Mutating a minibinder against an Actinosynnema anti-sigma factor antagonist

The chemical problem at this site was to cover a largely helical surface where hydrophobic side chains lay among serines and charges of both signs. Burying nonpolar surface generally helps, but a polar group that loses its water needs a new partner. The target was an anti-sigma factor antagonist from Actinosynnema, possibly one domain of the full protein, and the binder had 68 residues.

Target sequence: MDGQTGAVTRESDGVLITRITGEVDAASTDPIRAEVLDQLDQATGALVLDLREVVFFGSSGISLLAESYARAQRRGLALAVVADQRAVLRPLQVTGMADSLLIKPTLDEAVEAVRAQARQG

Starting binder: GPQEALERLIELLKELLEDPNASEKTKKIVINAARFFTYLMPEEERKQVDIGDLKELKKVLKEVEEQN

Modelled complex:
Amino acid sequence: MDGQTGAVTRESDGVLITRITGEVDAASTDPIRAEVLDQLDQATGALVLDLREVVFFGSSGISLLAESYARAQRRGLALAVVADQRAVLRPLQVTGMADSLLIKPTLDEAVEAVRAQARQG
Amino acid sequence: GPQEALERLIELLKELLEDPNASEKTKKIVINAARFFTYLMPEEERKQVDIGDLKELKKVLKEVEEQN
């Protein structure tokens, strides 16, 4: 079964959750980026990027996270990342981005974290 | 792909130079992403980007780092 790459967004109790699946690379990044940025423009308080089903996370993914955080900050949105696998965590740790990103190993923890952060805003 | 990502990152760094309201966290995230493209990009991805744009990224990154 070939892997499915893409991004799908749902809402849970006022938090938008975008799940990204598959490879974030040259062929897949434009539609994934379009979905993420569209959801950041529509969000009213928080967005969670769920990367647990991402199997490749290279330069395009690094750039997308940086762009997403900058946009979230300009709009006063809380933004968290869900990741528990080496394919995502390792690049973020090596770059030092993990020290600044709000990363949680589970969706529930990420949602709780963004709600706490958005309430303080 | 990687070339479009590089172009967007250059623009994002330039926006940081002009944004007095960027948080320290946002600056660190963007700077570290730019350092990945400049110093850590795997050769397979590096082959997909314009060398001139990598030089431009490095130049803008130095400017941002000097202001912080």
């Amino acid at each position: 079964m070939d892997g499915q790459t893409g991004a799908v967004t749902r809402e849970s109790d006022g938090v938008l959750i975008t799940r990204i699946t598959g490879e974030v690379d040259a062929a897949s990044t434009d539609p994934i980026r379009a979905e993420v940025l569209d959801q950041l423009d529509q969000a009213t308080g928080a967005l969670v990027l769920d990367l647990r089903e991402v199997v490749f996370f290279g330069s395009s993914g690094i750039s997308l996270l940086a762009e997403s955080y900058a946009r979230a900050q300009r709009r006063g949105l809380a933004l968290a990342v869900v990741a528990d696998q080496r394919a995502v965590l390792r690049p973020l740790q090596v770059t030092g981005m993990a020290d600044s990103l709000l990363i949680k190993p589970t969706l529930d923890e990420a949602v709780e974290a963004v709600r706490a952060q958005a309430r303080q805003g | 792909g990687p070339q479009e990502a590089l172009e967007r990152l250059i623009e994002l760094l330039k926006e940081l130079l002009e944004d007095p309201n960027a948080s320290e966290k946002t600056k660190k995230i963007v700077i570290n992403a730019a350092r990945f493209f400049t110093y850590l990009m795997p050769e397979e991805e590096r082959k997909q980007v314009d060398i001139g744009d990598l030089k431009e990224l490095k130049k803008v990154l130095k400017e941002v780092e000097e202001q912080n």

All structures and binding outcomes here came from computation, not experiment. Each mutant was made from, and compared with, the best design up to that point, called the baseline. Mutations always refer to the binder.

1. S23->E, A33->L and F37->T were made together. Loop residue S23 had a backbone hydrogen bond with target Q73, while in helix 2, A33 rested on target M97 and F37 on target S59 and S63. The mutant ranked far worse. E23 still touched Q73 but lacked the hydrogen bond, L33 met target I62, L65 and A66, and T37 hardly reached the surface. Crowding at 33 and lost aromatic packing at 37 were both plausible causes.

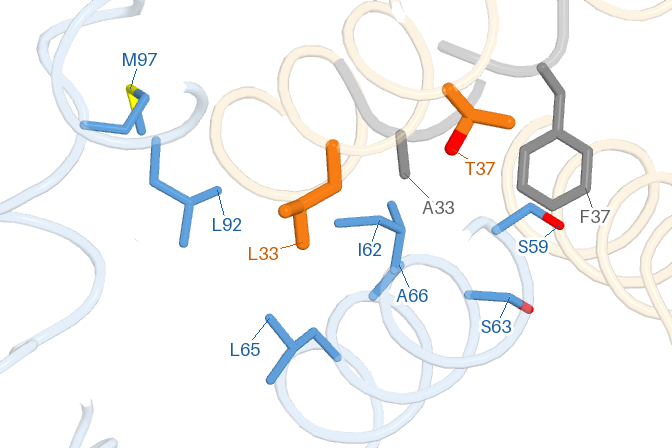
Binder A33->L and F37->T near target S59, I62, A66 and M97, with old side chains gray, new ones orange and target residues blue. In every panel, a dashed line is a polar contact in that particular model; the discussion ignores those that don't recur across predictions.

2. This mutant combined K25->F and F37->Q in helix 2 with E45->L in helix 3. K25 had grazed target S100, F37 had covered target S59 and S63, and E45 had hydrogen-bonded to the backbone and side chain of target S59. A large predicted loss followed. The model could not place the binder reliably, so no new contacts could be read and no single mutation blamed.

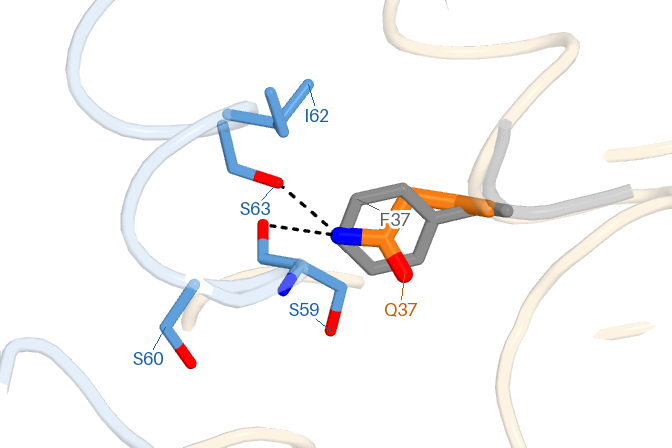
Binder F37->Q with target S59, S60, I62 and S63.

3. L12->A, S23->Q and A33->Q came next. L12, in helix 1, had lain against target A66, E67 and A70, with S23 at target Q73 and A33 at target M97. By the model, this mutant was much less likely to bind, and its placement was uncertain. Removing leucine packing or forcing glutamine into an alanine's space could have contributed.

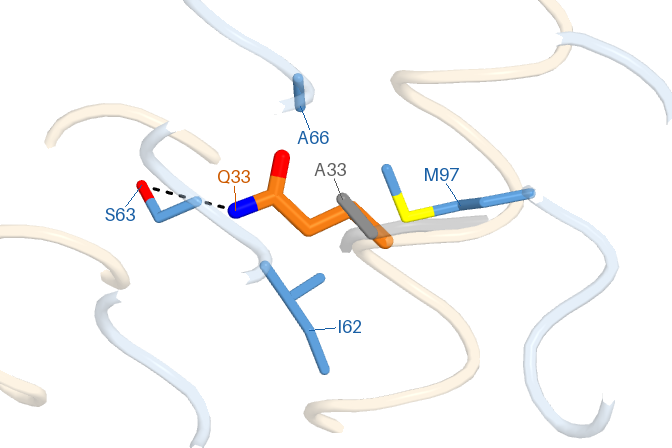
Binder A33->Q with target I62, S63, A66 and M97.

4. L40->I changed a helix 2 residue that had only brushed target V94 and T95. It was predicted to weaken binding. I40 instead lightly touched target S59. Binder R8 gained a salt bridge to target E67 and the loop gained contacts with target Q73, but P2, A5 and L12 each lost an interaction. Branching closer to the backbone may have shifted how the whole binder sat.

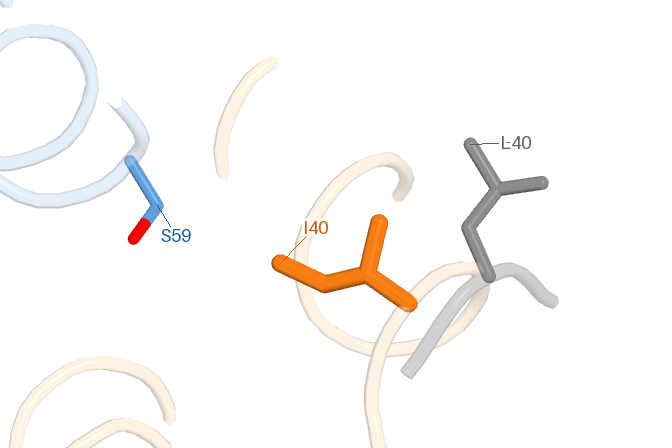
Binder L40->I near target S59, with the old binder superimposed on the new pose.

5. R8->Y replaced a helix 1 arginine that had formed a salt bridge with target D30 while lying against the like-charged target R33. The mutant ranked worse. Y8 touched and hydrogen-bonded to target E67, but the same P2, A5 and L12 interactions disappeared as in mutant 4. The new bond, along with added contacts at target Q73, apparently did not make up for the arginine.

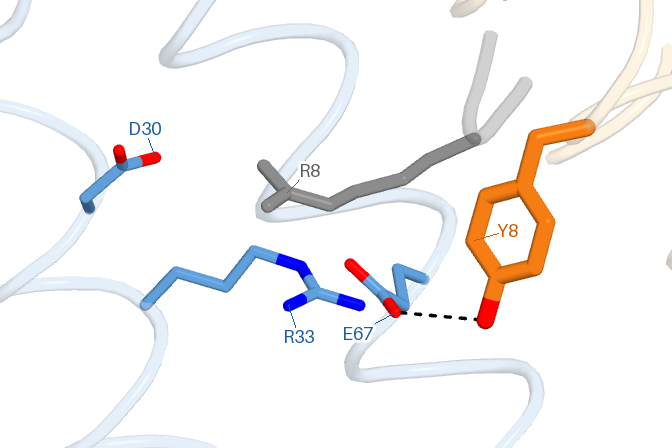
Binder R8->Y with target D30, R33 and E67.

6. F36->H altered a helix 2 ring that had sat against target S59, I62 and T95. This was predicted to strengthen binding, and the mutant became the baseline. H36 kept those neighbors and added a hydrogen bond to S59. Histidine probably suited this mixed patch because it offered both a flat ring for packing and a nitrogen to pair with the serine hydroxyl.

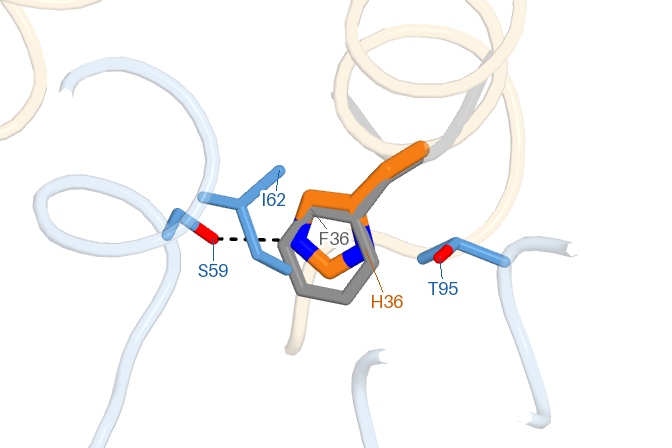
Binder F36->H with target S59, I62 and T95.

7. P2->V and L6->A in helix 1 were combined with I51->E in helix 4. P2 had skimmed target A26 and S60, and the other two had made no consistent contact. The result was a predicted gain, and all three joined H36 in the baseline. The new side chains engaged the target no more than the old ones. Elsewhere, binder L9, T26 and M41 gained packing against target S63, Y69 and S59, respectively, while R8 lost its salt bridge and K25 its contact with target S100. A subtle reseating may have helped, but no mutation could be credited alone.

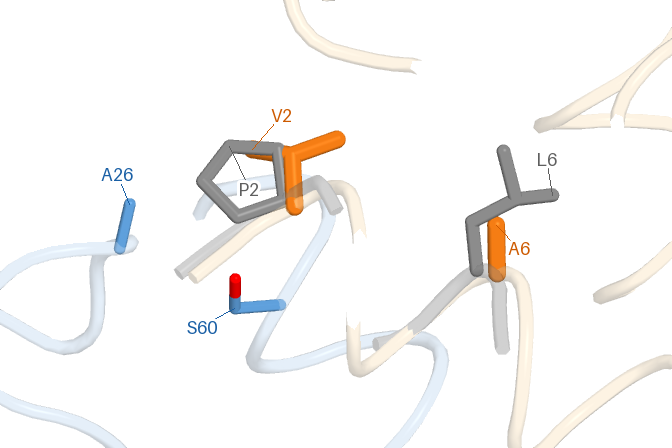
Binder P2->V and L6->A with target A26 and S60.

8. E45->V replaced the helix 3 glutamate that had hydrogen-bonded to the backbone and hydroxyl of target S59. The model judged the mutant less likely to bind. V45 made only glancing contact with the serine, and its short, nonpolar side chain presumably could not compensate for those bonds.

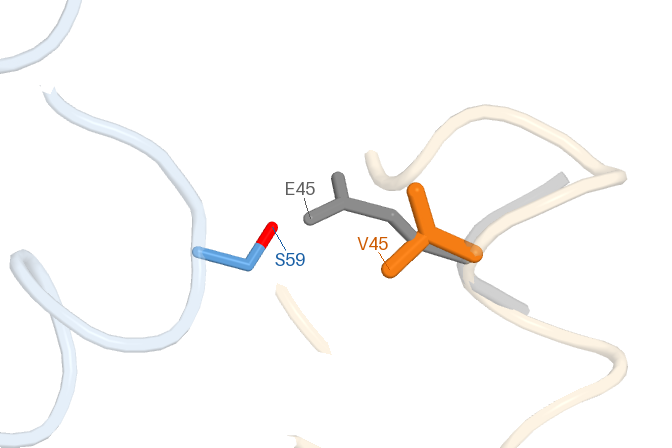
Binder E45->V beside target S59.

9. E45->F put an aromatic ring in place of the same partner of target S59. It ranked far worse. F45 found no lasting contact with the target. Since small and large hydrophobic residues both lost ground, the position seemed to depend on hydrogen bonding.

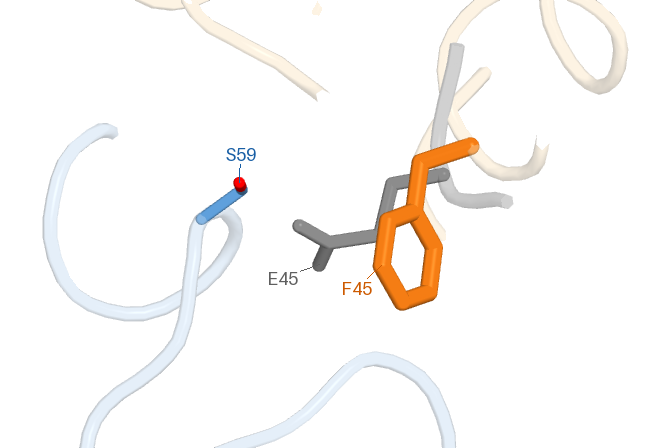
Binder E45->F beside target S59.

10. R8->D reversed the charge of a residue that, in this baseline, lay against target R33 without a salt bridge to target D30. A predicted loss resulted. D8 formed a salt bridge with R33 but also sat near the negative target E67, so it may simply have exchanged one repulsion for another.

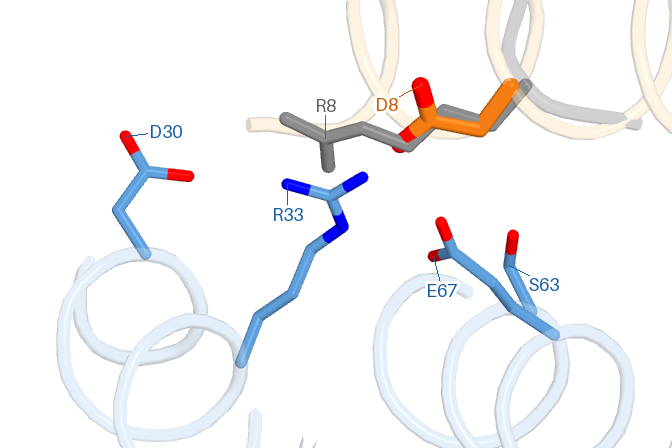
Binder R8->D with target D30, R33, S63 and E67.

11. A33->V added two methyl groups to the helix 2 alanine facing target M97. Binding was predicted to weaken sharply. V33 touched target I62, S63 and A66 as well as M97, yet binder A5 and L9 lost their interactions with target S63, and T26 lost its hydrogen bond to target Q73. The extra bulk likely wedged the surfaces apart, so more local contact meant a poorer overall fit.

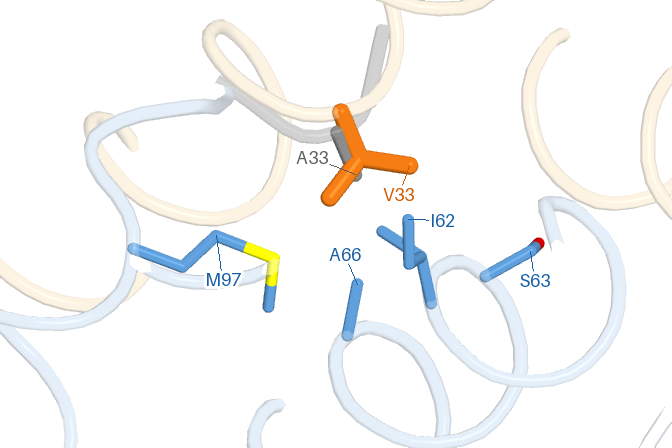
Binder A33->V with target I62, S63, A66 and M97.

12. N32->W replaced a helix 2 asparagine that had hydrogen-bonded to the backbone of target G96. The mutant was far less likely to bind, by the model. W32 lay against target T95 and G96 without that bond, and binder K25 and T26 came off target Y69. A compact polar group seemed to fit this target loop better than a bulky ring.

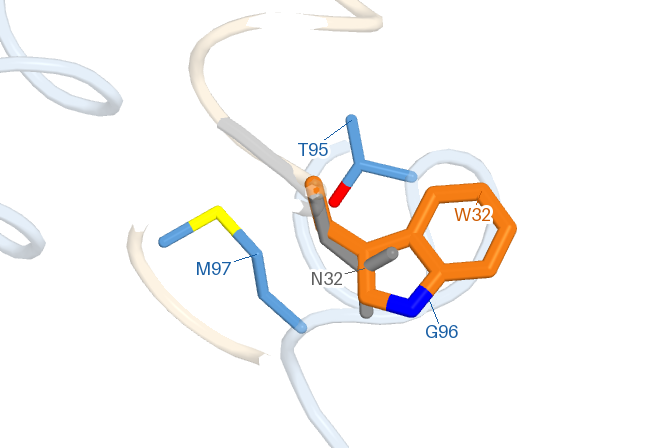
Binder N32->W with target T95, G96 and M97.

13. R8->E exchanged the arginine beside target R33 for an acid longer than aspartate. It ranked worse. E8 formed a salt bridge to R33 and binder G1 gained a backbone hydrogen bond with target D30, but E8 also pressed against the like-charged target E67. Tyrosine, aspartate and glutamate had all removed a positive charge, which may have suited the region around D30 and E67 despite R33.

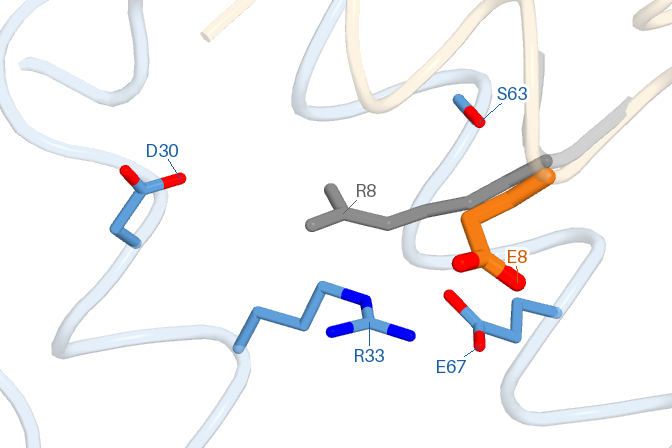
Binder R8->E with target D30, R33, S63 and E67.

14. K28->L changed a helix 2 lysine that had only just reached target S100. Predicted binding was essentially unchanged, and the baseline was kept. L28 remained just as peripheral, which probably explained the tolerance. Binder N32 also lost its hydrogen bond to target G96, suggesting that the large loss in mutant 12 involved more than that bond.

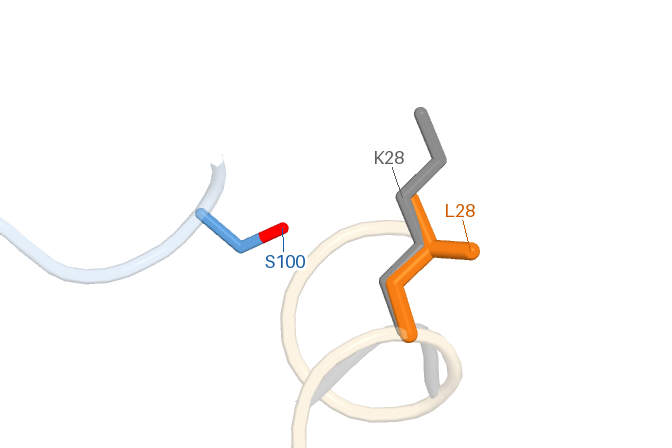
Binder K28->L beside target S100.

15. A33->L, this time alone, replaced the alanine resting on target M97. The predicted loss was large, and no reliable bound arrangement emerged. Together with the valine result, this pointed to a tight size limit, which could also have contributed in mutants 1 and 3.

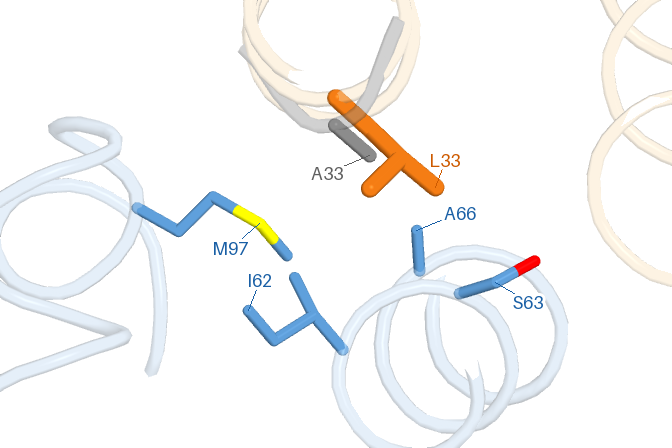
Binder A33->L with target I62, S63, A66 and M97.

16. R8->Y was combined with A22->R in the loop and K25->R in helix 2. R8 had lain against target R33, A22 had grazed target Q73, and K25 had rested on target Y69. The mutant ranked far worse. Y8 touched target R33 and E67. R22 hydrogen-bonded to target Q73 and the A70 backbone but sat against the positive target R74. R25 bonded to the backbone of target S100, and neither it nor binder T26 retained packing with Y69. Repulsion, lost packing and the previously unfavorable R8->Y may together have outweighed the new bonds.

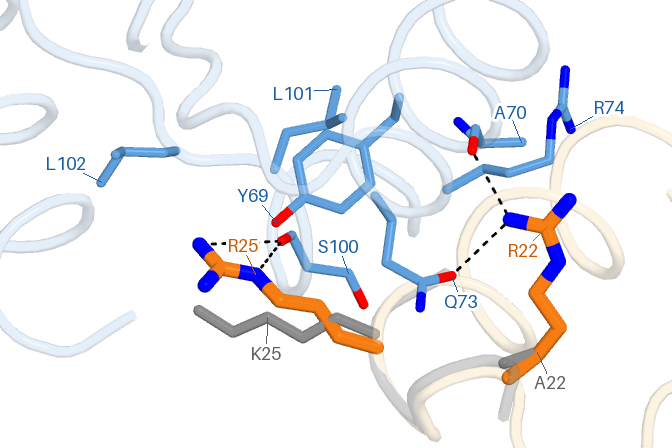
Binder K25->R and A22->R with target Y69, A70, Q73, R74 and S100.

The best design overall was mutant 7, which carried P2->V, L6->A, F36->H and I51->E. It ranked better than the start and had a confidently predicted interface.

Final binder: GVQEAAERLIELLKELLEDPNASEKTKKIVINAARHFTYLMPEEERKQVDEGDLKELKKVLKEVEEQN

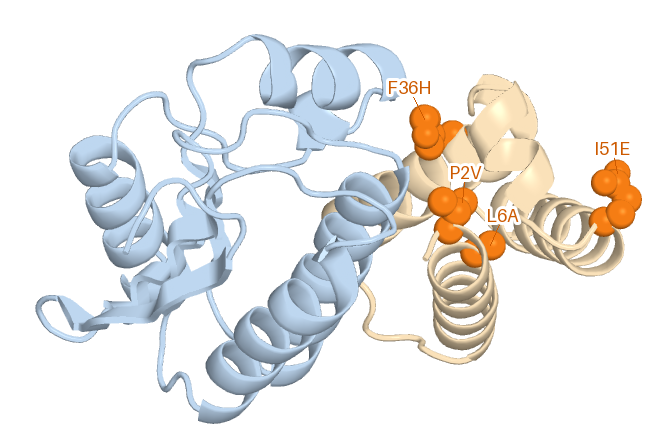
The whole final complex, with the target pale blue, the binder pale orange and side chains that differ from the start as orange spheres.

Against this target, the predictions favored a close-fitting helix 2 with polar partners for target S59. On the binder, that meant a small alanine at 33, a hydrogen-bonding ring at 36, glutamate at 45 and compact asparagine at 32, with arginine preferred at 8 and leucine at 40. Binder I29 covered target A66, Y69 and L101, F37 covered target S59 and S63, K25 and T26 met target Y69, and D19 paired with target R74, although none of these was tested alone. The predictions argued against added bulk at 32 or 33, hydrophobic residues at 45, and acids or tyrosine at 8, even where the replacement made attractive new contacts.